The target, an integrase DNA-binding domain-containing protein from Vibrio: MAITQKEIVGLKPKSSAYYVWDDDRTKGSGRLGVKVFTSGNKGFVFRYYRQSKRLFIQLGRFPALSLVDARKEAHKLGLMLKQGLDPEGSPQLA

The starting design, an 87-residue minibinder: SEIREILRRSLRSKYDFGWFLDEIEEHVDENISPEIRREIISRIRSLVERYRGKMSEEKLRRMLYYIEAGERGADLKEVLRELIKVL

Here is the predicted structure of the unmutated complex.
């Protein structure tokens, strides 16, 4: 289910940090999510896999980074993955 | 460890101070070594200096109060929670 701004605002902190994932808009080329800290603060992450390792990129804190802009950034990173590039700026070795 | 990786990432000039506090608080418990404890507190002071121009004098005083409490041996997880509230 696609996340909404209303959903993000309503996410409550738990005893440990947790994630809520957006729909797979990149068809497996990484995924946008919201990390909810125990403090109740929230931030956007981009989760992807490289060489069988699960990796996360911090996109920015909510609400300073909007959901719209977080999706734009996740889309750009997803396109990099489809092109075989490393979203952390390192070239992918052939 | 997670804490050492967070400490390493916090050296980047674009690393968000609030994100650092939240991430470190997530992993700190009563079992951390005194060396790692001191490194966390030292890094918080360095980050406060980086963000000094972006904080009011009142916020800076409150931040320093809790940092000093940590240096005197206050519970680090509580110090982090208070710093998160101030920021």
């Amino acid at each position: 289910m696609a996340i909404t701004q209303k959903e993000i605002v309503g996410l409550k902190p738990k005893s440990s940090a947790y994630y809520v994932w957006d729909d797979d808009r990149t068809k497996g080329s990484g995924r946008l999510g919201v990390k909810v800290f125990t403090s109740g603060n929230k931030g956007f992450v981009f989760r992807y896999y490289r060489q069988s390792k699960r990796l996360f990129i911090q996109l920015g804190r909510f609400p300073a980074l909007s959901l719209v802009d977080a999706r734009k950034e996740a889309h750009k990173l997803g396109l990099m993955l489809k092109q075989g590039l490393d979203p952390e700026g390192s070239p992918q070795l052939a | 460890s997670e804490i050492r990786e967070i400490l390493r990432r916090s050296l980047r000039s674009k690393y968000d101070f609030g994100w650092f506090l939240d991430e470190i608080e997530e992993h700190v418990d009563e079992n951390i070594s005194p060396e790692i404890r001191r490194e966390i507190i030292s890094r918080i002071r360095s980050l406060v200096e980086r963000y000094r121009g972006k904080m009011s004098e009142e916020k800076l005083r409150r931040m320093l109060y809790y940092i000093e409490a940590g240096e005197r041996g206050a519970d680090l997880k509580e110090v982090l929670r208070e710093l998160i509230k101030v920021l």

The site lay mainly on the target's strands. From binder helix 2, W19 rested against target F37, G43, V45, Q58, G60 and R61, while the acidic D22, E23, E25 and E26 met basic and polar target residues. Binder Y15 and D16, in the preceding loop, touched target Q58 and R61, respectively.

All structures and binding outcomes were computed predictions, not measurements. Each mutant was made from the best binder so far (the running best), and mutations always denote binder residues.

## Mutant 1

Bearing D22F+I84H, the binder was predicted to bind far less strongly. Binder D22 had hydrogen-bonded to target S39 and N41 and formed a salt bridge with target R61. Phenylalanine lay against target F37, N41 and R61 but could make none of these bonds. That probably mattered more than the change at the marginal I84, although neither was tested alone.

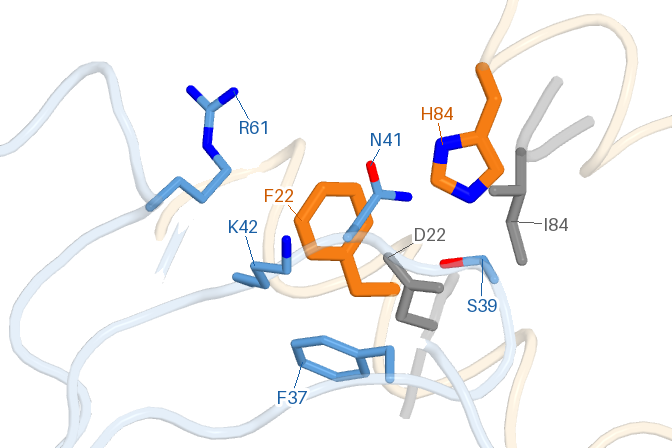
D22F+I84H near target F37, S39, N41 and R61, with old side chains gray, new ones orange and target residues blue. Each close-up shows one of several predicted models, with close polar atoms joined by dashes; the text follows the consensus of the predictions, so the two can differ.

## Mutant 2

Against the running best, R12K+Y15E+W19R likely lost heavily on binding. No reliable complex emerged. Replacing the broad ring of binder W19 with a charge beside target R61 was a plausible cause, but the Y15 ring that had met target Q58 was also gone.

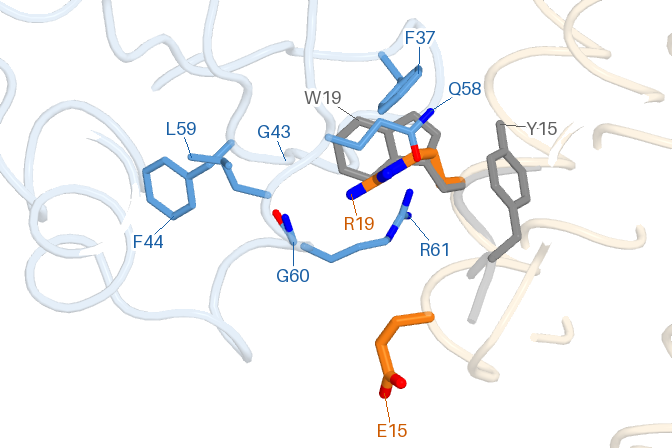
W19R+Y15E laid onto the earlier design's pose, near target F37, G43, Q58 and R61.

## Mutant 3

Following Y15E+E26L+I84H, modelled binding was far weaker. The binder could not be placed with confidence. Its Y15 had hydrogen-bonded to target Q58, and its E26 had paired with target K35, which leucine cannot do. Either change may have contributed.

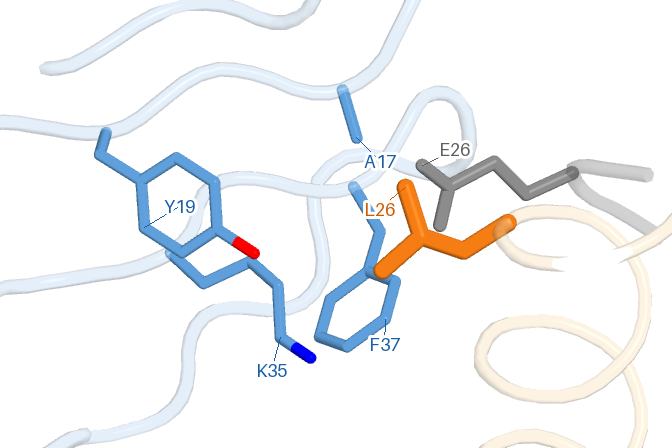
E26L near target A17, K35 and F37.

## Mutant 4

With R12V+E23R, predicted affinity fell sharply relative to the running best. Binder E23 had formed a salt bridge with target K35 and a hydrogen bond with target Q58. Arginine would presumably repel that lysine, though no dependable pose was available to show it.

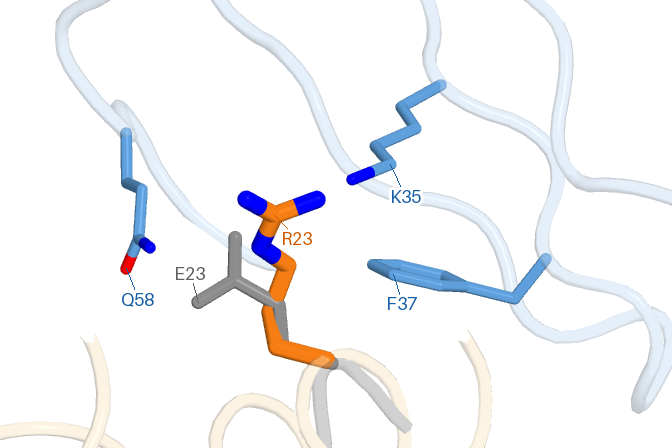
E23R laid onto the earlier design's pose, near target K35, F37 and Q58.

## Mutant 5

Y15H+E23Q was expected to lower affinity greatly. The binding mode became uncertain. Glutamine kept the size of binder E23 but not the charge that paired with target K35, suggesting that charge mattered, although the smaller ring at binder position 15 could also have been responsible.

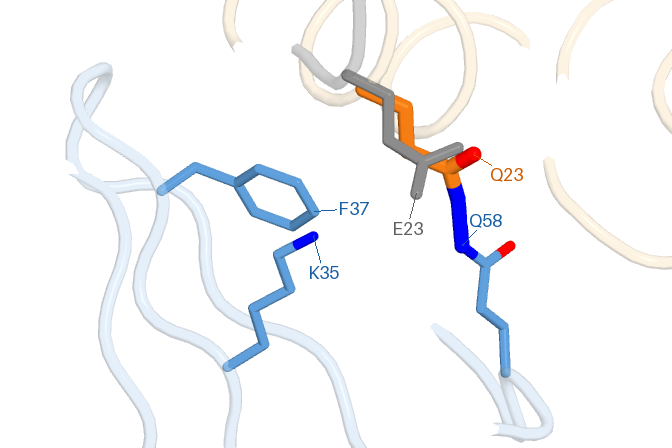
E23Q near target K35, F37 and Q58.

## Mutant 6

Predicted affinity for W19D+D22E was severely compromised. No convincing pose was found. A small, charged aspartate could hardly cover the surface that binder W19 had occupied, and lengthening binder D22 may have disturbed its bonds to target S39, N41 and R61.

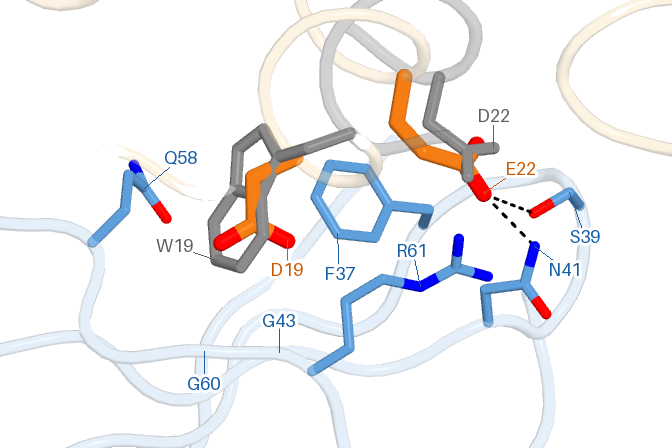
W19D+D22E near target F37, S39, N41 and R61.

## Mutant 7

Bearing I41L, the binder was predicted to bind with about unchanged strength. Neither side chain at this helix 3 position made steady contact with the target. The conservative swap was not carried forward.

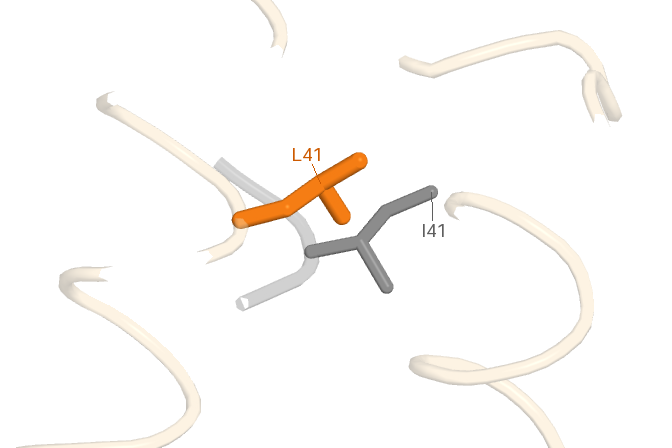
I41L, with no target residue close enough to be drawn.

## Mutant 8

Against the running best, W19Y likely lost on binding by a wide margin. Tyrosine kept most of the tryptophan's contacts and added a hydrogen bond to the backbone of target F44. However, it no longer reached target V45, and binder D22 lost its salt bridge with target R61. This single mutation suggested that the site needed the larger indole ring, and that aromatic character alone was not enough.

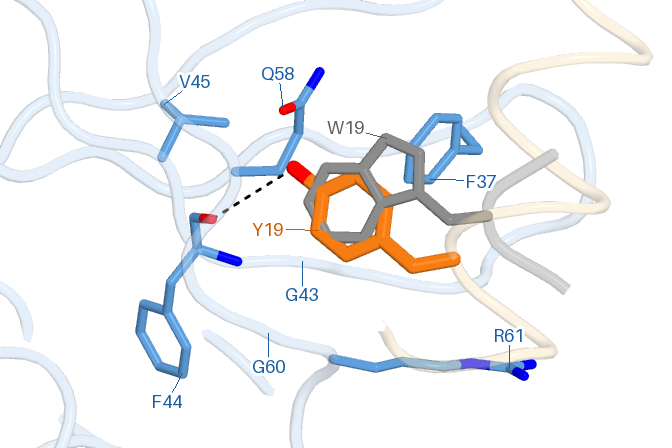
W19Y near target F37, F44, V45 and R61.

## Mutant 9

Following W19M+E23D+E39R, computed binding was weaker. Methionine kept part of the tryptophan's footprint but missed target V45 and R61, a likely source of the loss. Binder D23 retained the glutamate's contacts, and binder R39 made no steady ones. The pose shifted, giving salt bridges from binder R8 and K14 to target E88 and E73, respectively, but bringing binder K14 near the like-charged target K76.

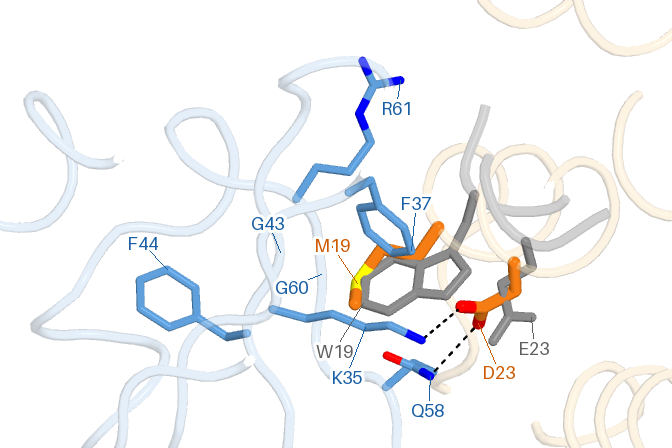
W19M+E23D near target K35, F37, Q58 and R61.

## Mutant 10

With I24M+L47Y, predicted affinity increased relative to the running best, until then the starting design. Neither position, in helices 2 and 3 respectively, touched the target steadily before or after, so the contacts did not explain the gain. Both mutations were carried forward.

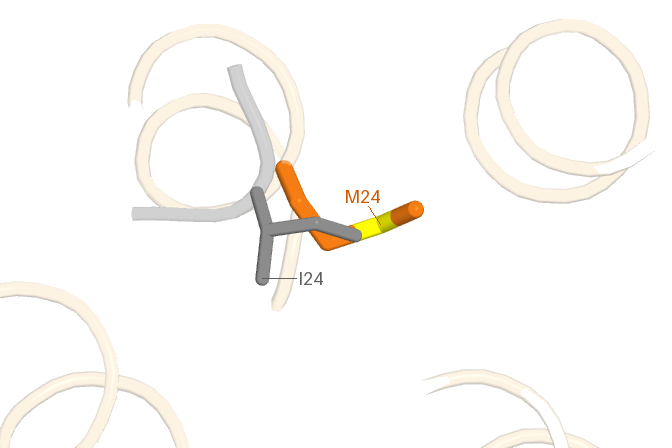
I24M, with no target residue near enough to be shown.

## Mutant 11

D16S was expected to raise affinity. In the running best, this loop aspartate had formed a salt bridge with target R61, which serine only grazed. Meanwhile, binder R9 replaced binder Y15 as a hydrogen-bond partner of target Q58. The small, neutral residue may have let the loop and helix 1 settle more favorably. D16S was kept.

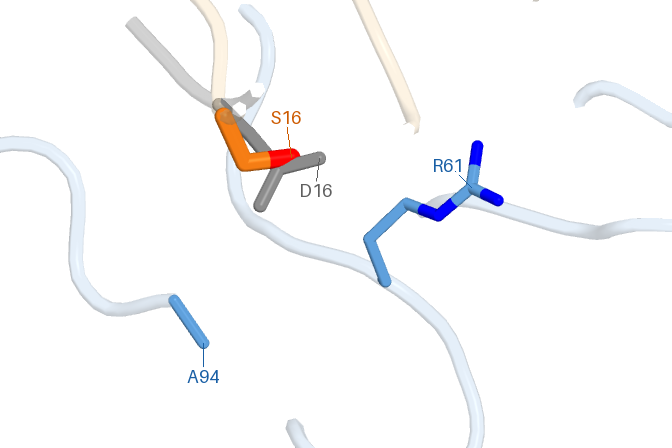
D16S near target R61 and A94.

## Mutant 12

Predicted affinity for R12E+G53N+L87Q was improved. Binder R12, in helix 1, had by then formed a salt bridge with target E88, whereas none of the new residues contacted the target steadily. Binder E23 also stopped touching target F37. These losses did not account for the gain, and no single mutation could be credited. All three joined the running best.

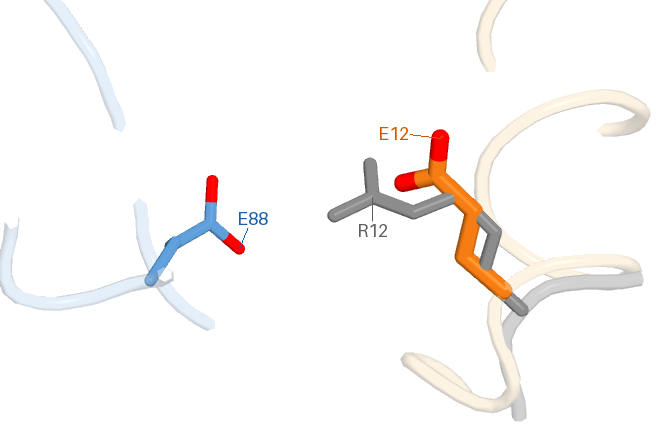
R12E near target E88.

## Mutant 13

Bearing D29N+P34E, the binder was predicted to bind about as strongly as before. These positions, in a loop and helix 3, had no lasting target contacts in either form, and the mutations were not kept.

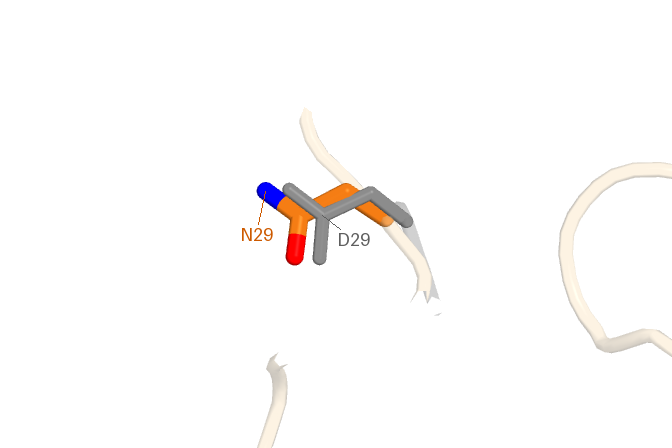
D29N, with no target residue close enough to appear.

## Mutant 14

Against the running best, E26V+I84L likely lost on binding. Binder position 26 exchanged a salt bridge with target K35 for nonpolar contact with target A17, while binder position 84 stayed at the fringe. The small hydrophobic contact apparently did not make up for the charge pair.

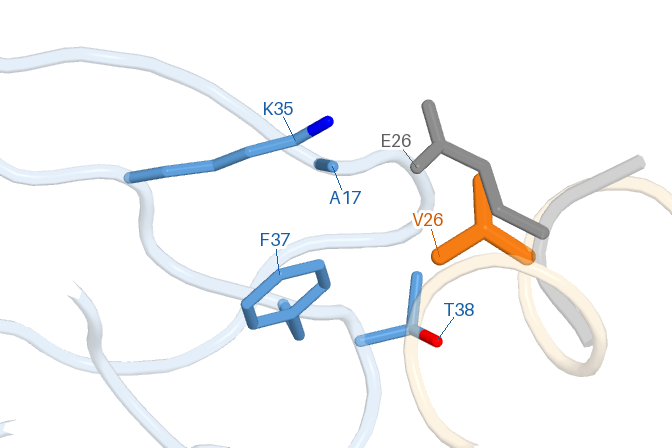
E26V near target A17, K35 and F37.

## Mutant 15

Following E23D+E25D+I84G, modelled binding was much weaker. No reliable pose remained. The shorter acids may have struggled to reach target K35 and T38, although binder D23 had kept its salt bridge in mutant 9. Glycine could also have destabilized binder helix 5.

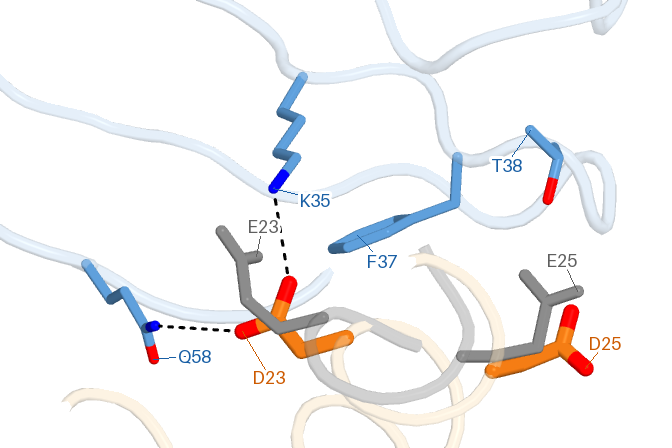
E23D+E25D near target K35, F37, T38 and Q58.

## Mutant 16

With G18L+D22W+V48A, predicted affinity dropped far below that of the running best. The complex could not be modelled confidently. The backbone of binder G18 had hydrogen-bonded to target R61, and binder D22 had bonded to target S39, N41 and R61. Two bulky replacements probably crowded this polar patch, while binder V48 had made no steady target contact.

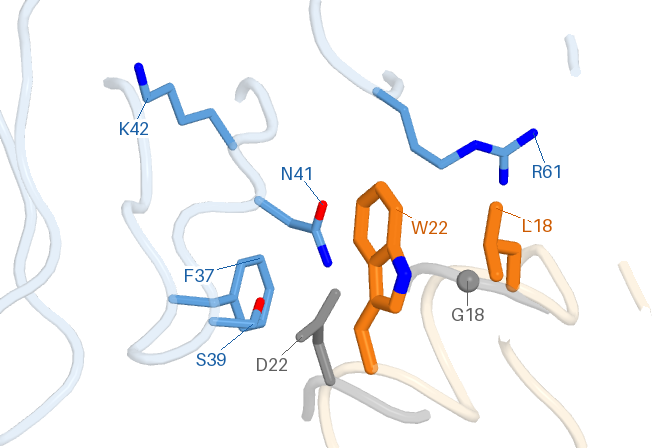
D22W+G18L near target F37, S39, N41 and R61.

## Mutant 17

Y15D+E26F was expected to lower affinity substantially. The binder's placement was uncertain. The mutations removed a ring lying against target Q58 and an acid paired with target K35. Mutant 3 had lost the same two features, suggesting that at least one was important.

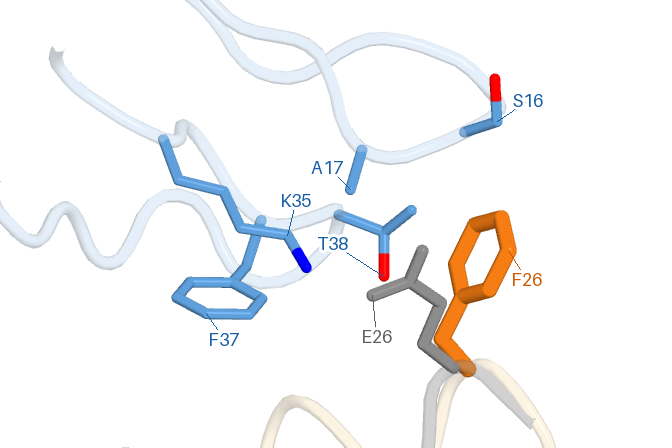
E26F laid onto the earlier design's pose, near target A17, K35 and F37.

## Final design

The best design overall was mutant 12, which carried R12E+D16S+I24M+L47Y+G53N+L87Q and was predicted to bind far better than the start, with a confidently modelled interface.

Its sequence: SEIREILRRSLESKYSFGWFLDEMEEHVDENISPEIRREIISRIRSYVERYRNKMSEEKLRRMLYYIEAGERGADLKEVLRELIKVQ

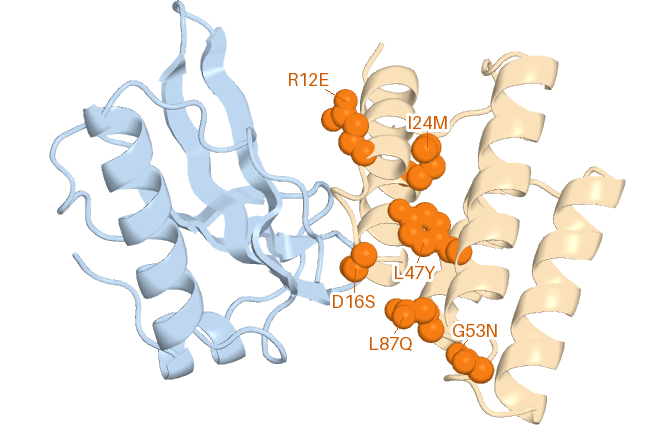
The final complex, with the target pale blue, the binder pale orange and side chains that differ from the start as orange spheres.

The predictions favored a tryptophan at binder position 19, spread across target F37, G43, F44, V45, Q58, G60 and R61. Around it they favored acidic binder residues: D22 for target S39, N41 and R61, E23 and E26 for target K35, and E25 for target T38. Binder G18 offered its backbone to target R61, binder Y15 laid its ring on target Q58, and binder R9 reached target Q58, E88 and the F56 backbone. Of these residues, only W19 was tested alone.

The predicted gains came from serine at binder position 16 and from grouped mutations outside this core. The changes to avoid were replacing W19, even with tyrosine, and, on the less direct evidence of combined mutations, removing the Y15 ring, adding bulk at G18, or trading the interface acids of helix 2 for neutral, hydrophobic or basic side chains.